# Side-chain edits in a minibinder against a putative Streptomycetaceae esterase

Target sequence, a putative esterase from Streptomycetaceae (possibly a single domain): MGMVGHSGGGSTALQAMHDDPRIAAAVNMDGQLHFPGPDGRTGVHLTDVAEQGLDRPFLLLGTRADDSGPHQQQPGWDALWKHSTGWHADFTLDGSRHGSYTDAETLLPQLARQGAIAPGTLRNDIGDIRPDRAVLATRTYVAAFFDHWLRGHDTHLLDGPSARFPEMVHQP

Starting binder sequence, 73 residues: SIKIEAESDKYKVEAELERDDPEFRETYEKLKKKAETDPEGQDALLLFLIDYVMENGGELRVEVKNGNTFELR

A model of the two together, with the target as the first chain:
Amino acid sequence: MGMVGHSGGGSTALQAMHDDPRIAAAVNMDGQLHFPGPDGRTGVHLTDVAEQGLDRPFLLLGTRADDSGPHQQQPGWDALWKHSTGWHADFTLDGSRHGSYTDAETLLPQLARQGAIAPGTLRNDIGDIRPDRAVLATRTYVAAFFDHWLRGHDTHLLDGPSARFPEMVHQP
Amino acid sequence: SIKIEAESDKYKVEAELERDDPEFRETYEKLKKKAETDPEGQDALLLFLIDYVMENGGELRVEVKNGNTFELR
């Protein structure tokens, strides 16, 4: 059984895999694994899965926004990376924003074409990446991950950079 | 759950949210007021509601003035 989620759903997918051995592989799309204290205290607190790591495959997909970025730049992702013994990979979708991994990627361009939101507003939420490329790259990488770890079909797409998808920047 | 309705010269949006959150209400009221006089405020309000439903669950329906109706969930 595999899980995929975005933002809080992505963080939850990883935590669920930590807590339930029936979940064999998970994808986290731009979900943070760190937070400030619940009373607004400064400092960084890590989720349980980030502190303990995972012994099964996971895939991290991120953006270049200030509160995102590759595992080297996020405390929670960095801790998960260092503590995990299972297979794992990290890719940044270039030109994207947090919304690029959601149905907003297809909805917001339609709203903009009809004048409901300005083009600048569109870019702030889903970035500069073309919507069709963002959807295609995300679906291809998630499918390749699950094909490998749930179905035993390794295309090697996730081993490093790919000329087919320059938008997916590998983060070793 | 709570029900939200807002309208501008560009759209009418209706949302049903699964929880009542003081931080949501504060942000929503600020953006709604800004949207009354500012096209960028209208954009920010619509985007905030869409993002909130995608993050926290619920339903959202956007009717674009002289355009189509779009739904989430």
């Amino acid at each position: 059984m595999g899980m995929v989620g975005h933002s809080g759903g992505g963080s939850t997918a990883l935590q669920a895999m930590h807590d339930d051995p029936r979940i064999a592989a998970a994808v986290n799309m731009d979900g943070q694994l760190h937070f400030p204290g619940p009373d607004g205290r400064t400092g960084v607190h890590l989720t349980d899965v980030a502190e303990q790591g995972l012994d099964r495959p996971f895939l991290l997909l991120g953006t270049r926004a200030d509160d995102s970025g590759p595992h080297q730049q996020q405390p929670g992702w960095d801790a998960l990376w260092k503590h995990s013994t299972g297979w794992h990979a990290d890719f940044t979708l270039d030109g994207s924003r947090h919304g690029s991994y959601t149905d907003a990627e297809t909805l917001l361009p339609q709203l903009a074409r009809q004048g409901a939101i300005a083009p600048g507003t569109l870019r702030n939420d889903i970035g500069d990446i073309r919507p069709d490329r963002a959807v295609l790259a995300t679906r291809t990488y998630v499918a390749a991950f699950f094909d490998h770890w749930l179905r035993g079909h390794d295309t090697h797409l996730l081993d490093g950079p790919s000329a087919r998808f320059p938008e997916m920047v590998h983060q070793p | 759950s709570i029900k939200i309705e807002a309208e501008s010269d560009k759209y009418k949006v209706e949302a049903e949210l699964e929880r009542d959150d003081p931080e949501f209400r504060e942000t929503y009221e600020k953006l709604k007021k800004k949207a009354e006089t500012d096209p960028e405020g209208q954009d920010a309000l619509l985007l905030f509601l869409i993002d909130y439903v995608m993050e926290n669950g619920g339903e959202l329906r956007v009717e674009v003035k002289n355009g189509n109706t779009f739904e989430l969930r």

The site on the target is largely helical. It combines the nonpolar side chains of A104, L107, L108 and L111 with polar residues such as H98, D103, Q114, T121 and D125, and includes a loop carrying A116, I117 and A118. The starting binder meets it mainly with helix 2 and strands 3 and 4.

Every structure and outcome here reflects how a structure prediction model sees the interface, and none is a laboratory result. In each round a script edits the best design so far, called the template, and the variant is compared with it.

## Round 1: L46F/L47I

L46F/L47I greatly impairs predicted binding, and the starting design remains the template. Both positions lie on binder helix 2. L46 only grazes target L111, A116 and I117, while L47 packs against target L108, T121 and D125. The variant cannot be placed on the target with confidence, so its contacts are unknown. Phenylalanine adds a rigid ring, and isoleucine moves the side-chain branch next to the backbone. Either could disturb the fit of the helix, and this round does not separate them.

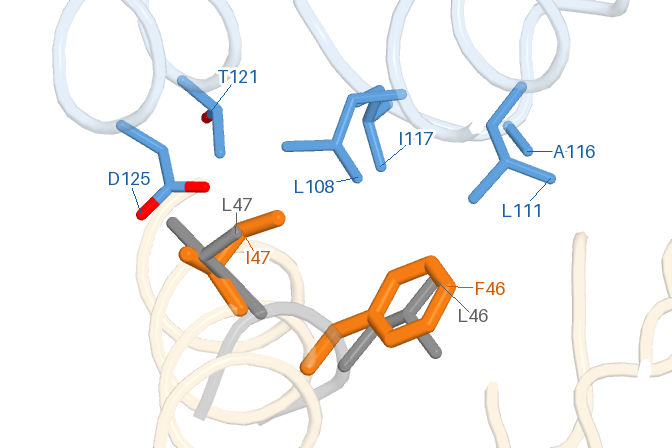
L46F and L47I near target L108, L111, I117 and T121, with old side chains in gray, new ones in orange and target residues in blue. Throughout, dashed lines are the polar contacts of just the one model drawn; the discussion ignores those that don't recur across predictions.

## Round 2: D51M

For D51M, the computed verdict is a large gain, and the variant becomes the template. On binder helix 2, D51 places a negative charge close to that of target D125. M51 instead packs against D125 and target A104. Binder I50 also gains contact with target L108, although binder D43 loses its hydrogen bond to target T121. The likely explanation is that methionine removes the repulsion and supplies a flexible, nonpolar chain that fits the available space.

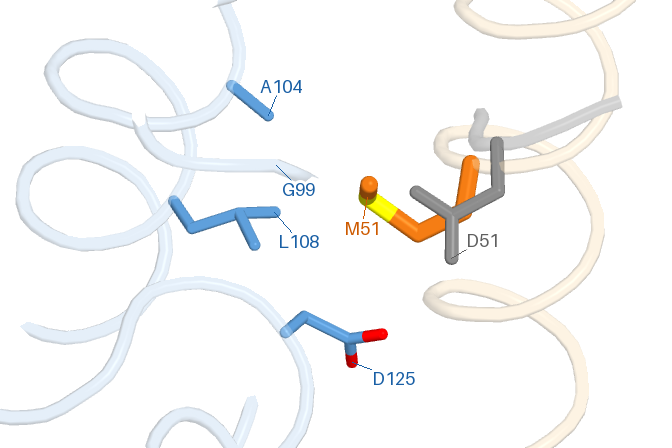
D51M with target G99, A104, L108 and D125.

## Round 3: E55R

Predicted binding strength for E55R is lower than for the template, and the edit is dropped. E55, on binder helix 2, hydrogen-bonds to target S7 and H98, whereas R55 makes only marginal contact with H98. Arginine is longer, oppositely charged and a hydrogen-bond donor rather than an acceptor. It appears to give up the glutamate's interactions without supplying anything in their place.

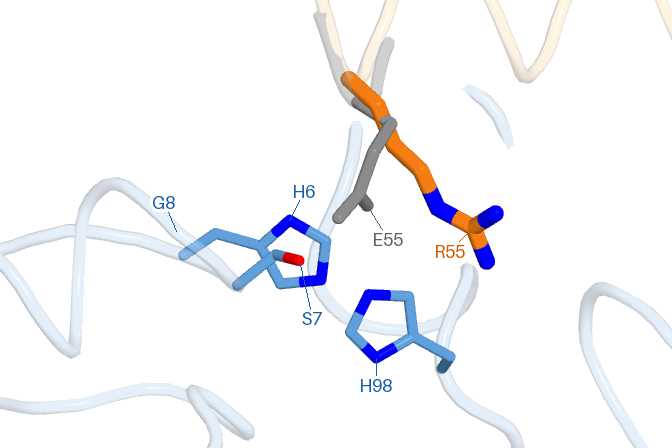
E55R with target H6, S7, G8 and H98.

## Round 4: Y11F/M54L

Y11F/M54L leaves predicted binding about where it was, so the template is unchanged. Position 11, on binder strand 2, just brushes target A116 with or without the tyrosine hydroxyl. On helix 2, M54 packs against target D103 and A104, and L54 keeps those contacts while also reaching T102. Both edits are conservative, and the added contact brings no evident benefit in this pairing.

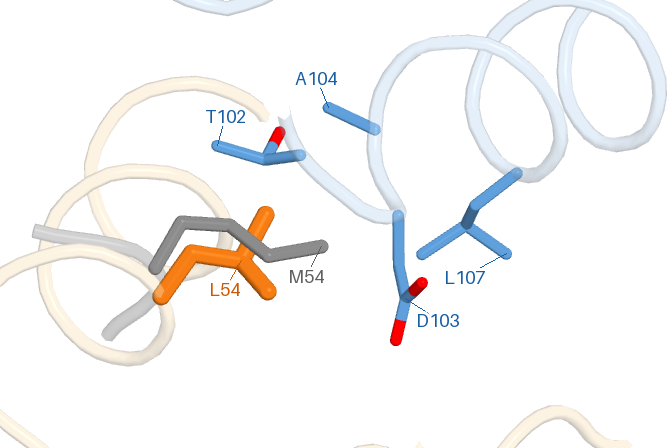
M54L with target T102, D103, A104 and L107.

## Round 5: E26R

The computed verdict on E26R is neutral, and the edit is not kept. Position 26 lies on binder helix 1, where neither glutamate nor arginine makes a steady contact with the target. The charge reversal is probably too far from the interface to matter.

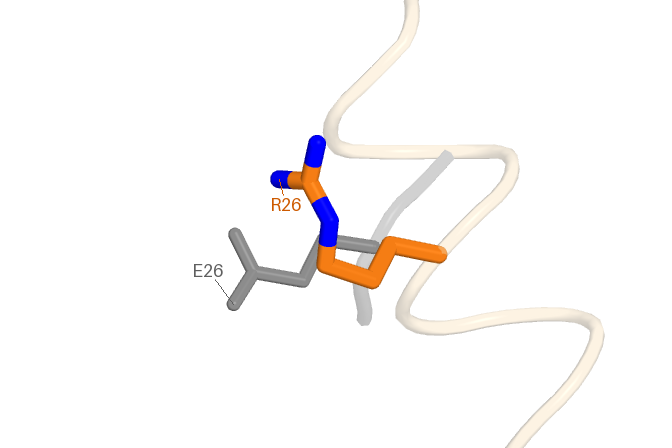
E26R, with no target residue close enough to be drawn.

## Round 6: D43Y/N68Y

Modelled binding for D43Y/N68Y is far weaker than for the template, and both edits are discarded. D43, on binder helix 2, packs against target I117 and hydrogen-bonds to the backbone of A118. Y43 loses that bond, lies across target L108, I117, T121, L122 and D125, and hydrogen-bonds to D125. On strand 4, Y68 retains the packing and backbone hydrogen bond that N68 makes with target Q114.

The surrounding interface rearranges. Binder L47 loses target L108 and T121 in exchange for D125, binder I50 trades L108 for A104, and binder L72 picks up D103. The ring at 43 may be displacing its neighbours from L108, though a contribution from N68Y cannot be excluded.

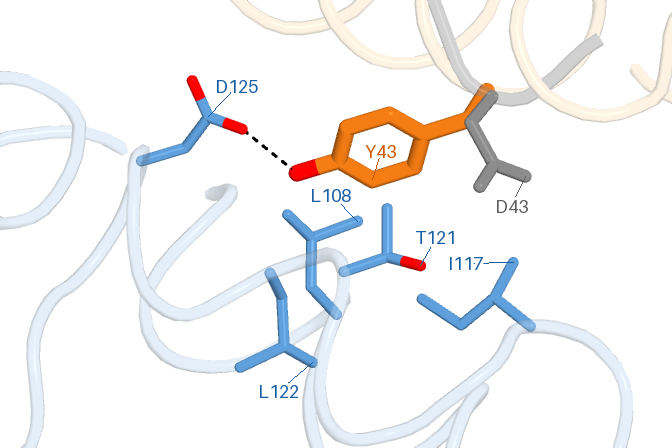
D43Y with target L108, I117, T121, L122 and D125, the old binder laid onto the new pose.

## Round 7: E55L

E55L has no clear effect on predicted binding and is not carried forward. The hydrogen bonds from binder E55 to target S7 and H98 give way to packing of L55 against H98, and binder I50 loses contact with target L107. Those hydrogen bonds thus appear replaceable. Leucine may compensate by covering the histidine ring, which arginine hardly reaches in round 3.

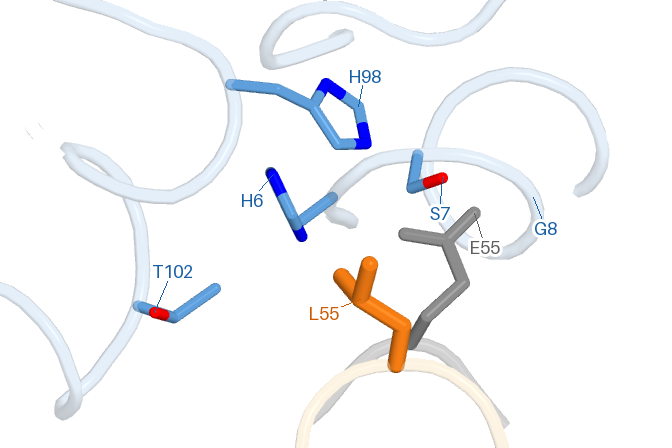
E55L with target H6, S7, H98 and T102.

## Round 8: K10Y

For K10Y, the computed verdict is a loss, and the template stands. Position 10 sits in a binder loop and packs against target A116 as either lysine or tyrosine. The edit exchanges a flexible, charged chain for an aromatic ring, but the contacts do not explain the decline.

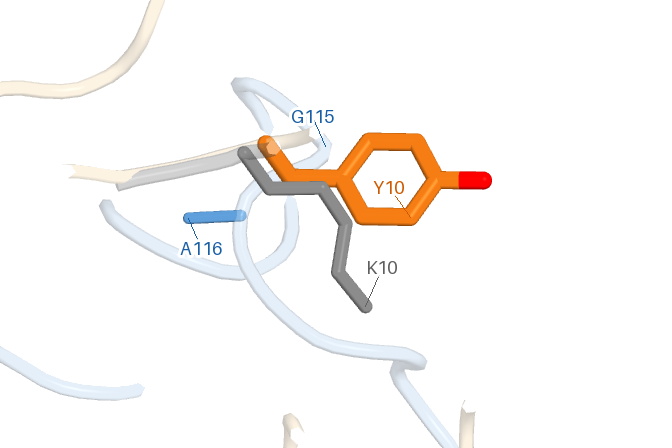
K10Y with target G115 and A116.

## Round 9: L47Y/L72M

Predicted binding strength for L47Y/L72M falls far below that of the template, and neither edit is kept. L47, on binder helix 2, packs against target L108, I117 and T121. Y47 keeps L108 but leaves the other two, packing against and hydrogen-bonding to target D125 instead. Binder M51 also loses target A104. On strand 4, M72 contacts target L107 just as L72 does. The contact changes suggest that tyrosine fits poorly at 47, but the edits are not tested separately.

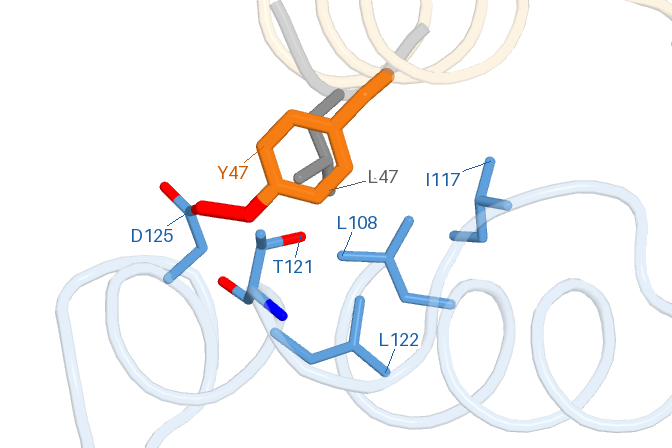
L47Y with target L108, I117, T121, L122 and D125.

## Round 10: D43K

D43K sharply impairs predicted binding and is dropped. Binder D43 loses both its packing against target I117 and its hydrogen bond to the A118 backbone, and K43 finds no stable partner. The pose shifts, separating binder K10 from target A116, L47 from T121 and M54 from A104. A short carboxylate can accept a hydrogen bond from a backbone amide, which the lysine ammonium group cannot do. This single edit therefore suggests that D43 helps hold helix 2 in position against the target loop.

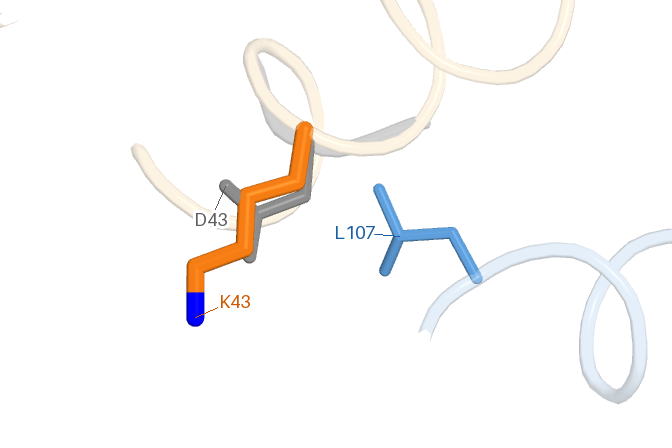
D43K with target L107, the old binder laid onto the new pose.

## Round 11: G67Q

The computed verdict on G67Q is a large loss, leaving the template unchanged. G67, on binder strand 4, has only glancing contact with target Q114. Q67 packs against that residue, but neighbouring binder N68 stops doing so. The exchange hardly accounts for the size of the loss. Glycine may permit a backbone shape, or a close approach to the target, that glutamine cannot match.

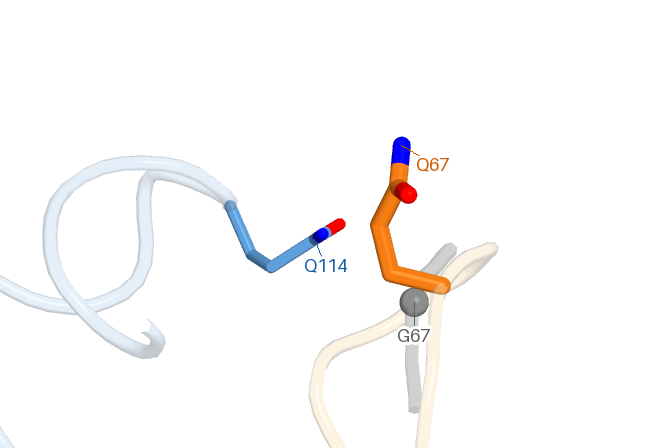
G67Q with target Q114.

## Round 12: F70Y

Modelled binding for F70Y is about level with the template, and the edit is not adopted. F70, on binder strand 4, packs against target L107, Q110, L111 and Q114. Y70 preserves all of this and adds a hydrogen bond to Q114. The shared aromatic ring probably does the useful work, while the new bond may only replace one made with water.

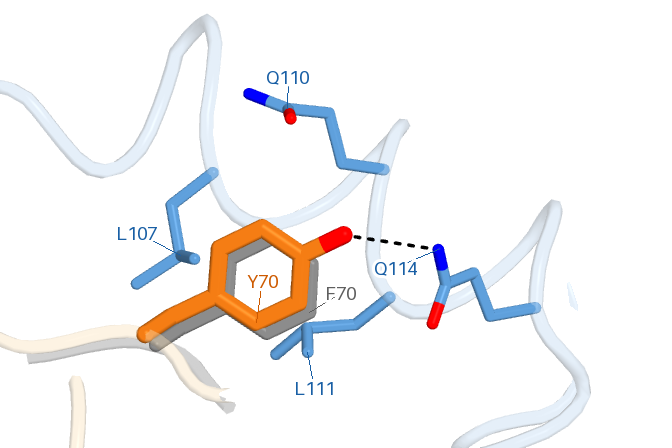
F70Y with target L107, Q110, L111 and Q114.

## Round 13: L47I/I50N

L47I/I50N severely impairs predicted binding, and the template is retained. On binder helix 2, L47 covers target L108, I117 and T121, and I50 covers L107 and L108. No reliable pose emerges for the variant. Asparagine would put a polar amide against the target leucines, which is a plausible cause. However, L47I also appears in the variant that cannot be placed in round 1, so neither edit can be singled out.

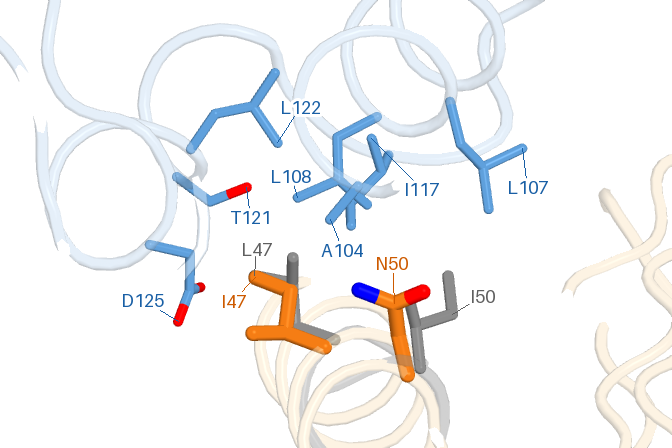
L47I and I50N with target L107, L108, I117 and T121, the variant laid onto the earlier design's pose.

## Round 14: M54L/E55L

For M54L/E55L, the computed verdict is a gain, and the variant becomes the template. On binder helix 2, L54 adds target T102 to the D103 and A104 contacts made by methionine. L55 packs against target H98 in place of the glutamate's hydrogen bonds to S7 and H98.

Both edits appear earlier in neutral variants, M54L alongside Y11F and E55L alone, with the same contacts at these positions. The benefit therefore belongs to the combination as tested. Adjacent leucines may form a more continuous nonpolar surface, and both suit a helical backbone.

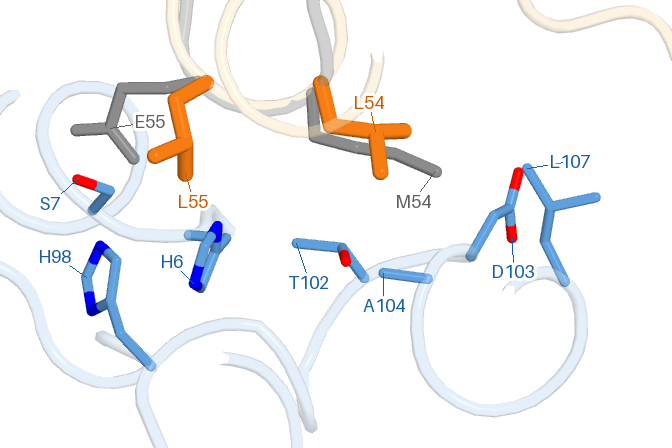
M54L and E55L with target S7, H98, T102, D103 and A104.

## Round 15: L46D/L54D

Predicted binding strength for L46D/L54D is far lower than for the template, and both edits are discarded. In the template, binder L46 packs against target I117, and L54 against T102, D103 and A104. The variant has no dependable pose. Each edit replaces a nonpolar contact on helix 2 with a charge that is costly to bury, and D54 would also lie near the like charge of target D103. Either or both could be responsible.

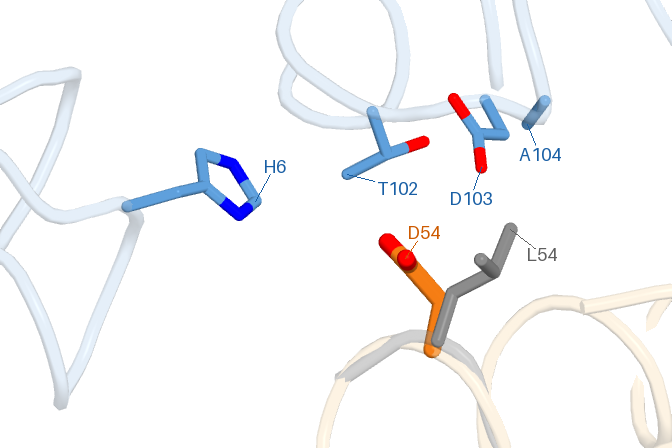
L54D with target H6, T102, D103 and A104, the variant laid onto the earlier design's pose.

## Round 16: D43L/L46K

D43L/L46K greatly weakens predicted binding and is not carried forward. Both original residues on binder helix 2 pack against target I117, and D43 also hydrogen-bonds to the A118 backbone. The variant's position on the target is too uncertain to assign contacts. A leucine side chain cannot make that hydrogen bond, and lysine would bring a charge up to I117. The result is consistent with round 10, although it does not isolate either edit.

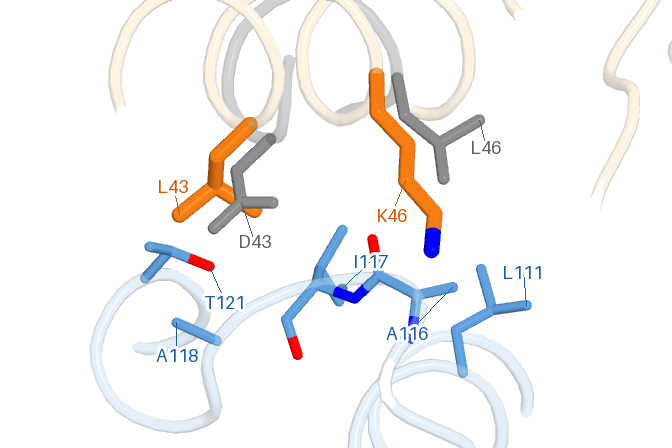
D43L and L46K with target L111, A116, I117, A118 and T121, the variant laid onto the earlier design's pose.

## Round 17: M51Y

The computed verdict on M51Y is a large loss, and methionine stays. Like M51, binder Y51 packs against target A104 and D125, and it adds contact with G99 and a hydrogen bond to D125. Binder D43 also gains packing and a hydrogen bond with target T121. However, binder L46 loses target I117, I50 loses L108 and L55 loses H98. The rigid ring seems to disturb packing along helix 2, at a cost the new hydrogen bonds do not repay.

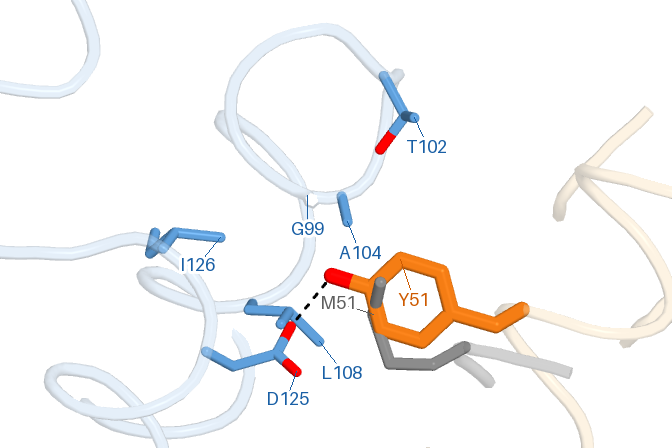
M51Y with target G99, A104, L108 and D125.

## The final design

The best design overall is the round 14 variant, which carries D51M/M54L/E55L. Its predicted binding is far better than that of the starting design, and its interface is modelled with confidence.

Final binder sequence: SIKIEAESDKYKVEAELERDDPEFRETYEKLKKKAETDPEGQDALLLFLIMYVLLNGGELRVEVKNGNTFELR

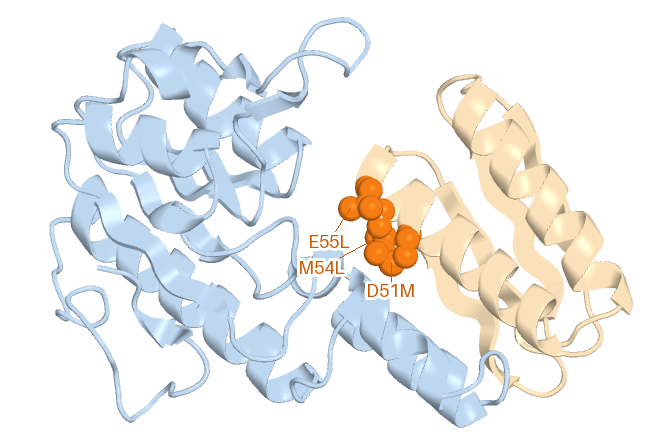
The whole final complex, with the target in pale blue, the binder in pale orange and the side chains that differ from the start as orange spheres.

## What this target wants from a binder

The predictions favor a helix with an aliphatic face. Binder L46, L47 and I50 together cover target L107, L108, I117 and T121. Every variant altering them fares much worse, though always with two edits at once. Position 51, between target A104 and D125, is best served by an uncharged, flexible chain, with methionine far ahead of both aspartate and tyrosine. Leucines at 54 and 55 are favored as a pair, against target T102, D103, A104 and H98.

The predictions also favor keeping aspartate at binder position 43 for its hydrogen bond to the target A118 backbone. On strand 4, they support glycine at 67 and either phenylalanine or tyrosine at 70, over target L107, Q110, L111 and Q114. Binder K10, V64, N68 and L72 complete the interface, with the N68 backbone hydrogen-bonded to target Q114.

The modelled results argue against a negative charge beside target D125, arginine at binder position 55, tyrosine at 10, and polar or charged replacements in the helix's nonpolar face. They also discourage bulky rings along that face. Tyrosines at binder positions 43, 47 and 51 each hydrogen-bond to D125, yet each appears in a much poorer variant that loses packing elsewhere. At this site, the predictions favor preserving the fit of the whole helix over adding a hydrogen bond.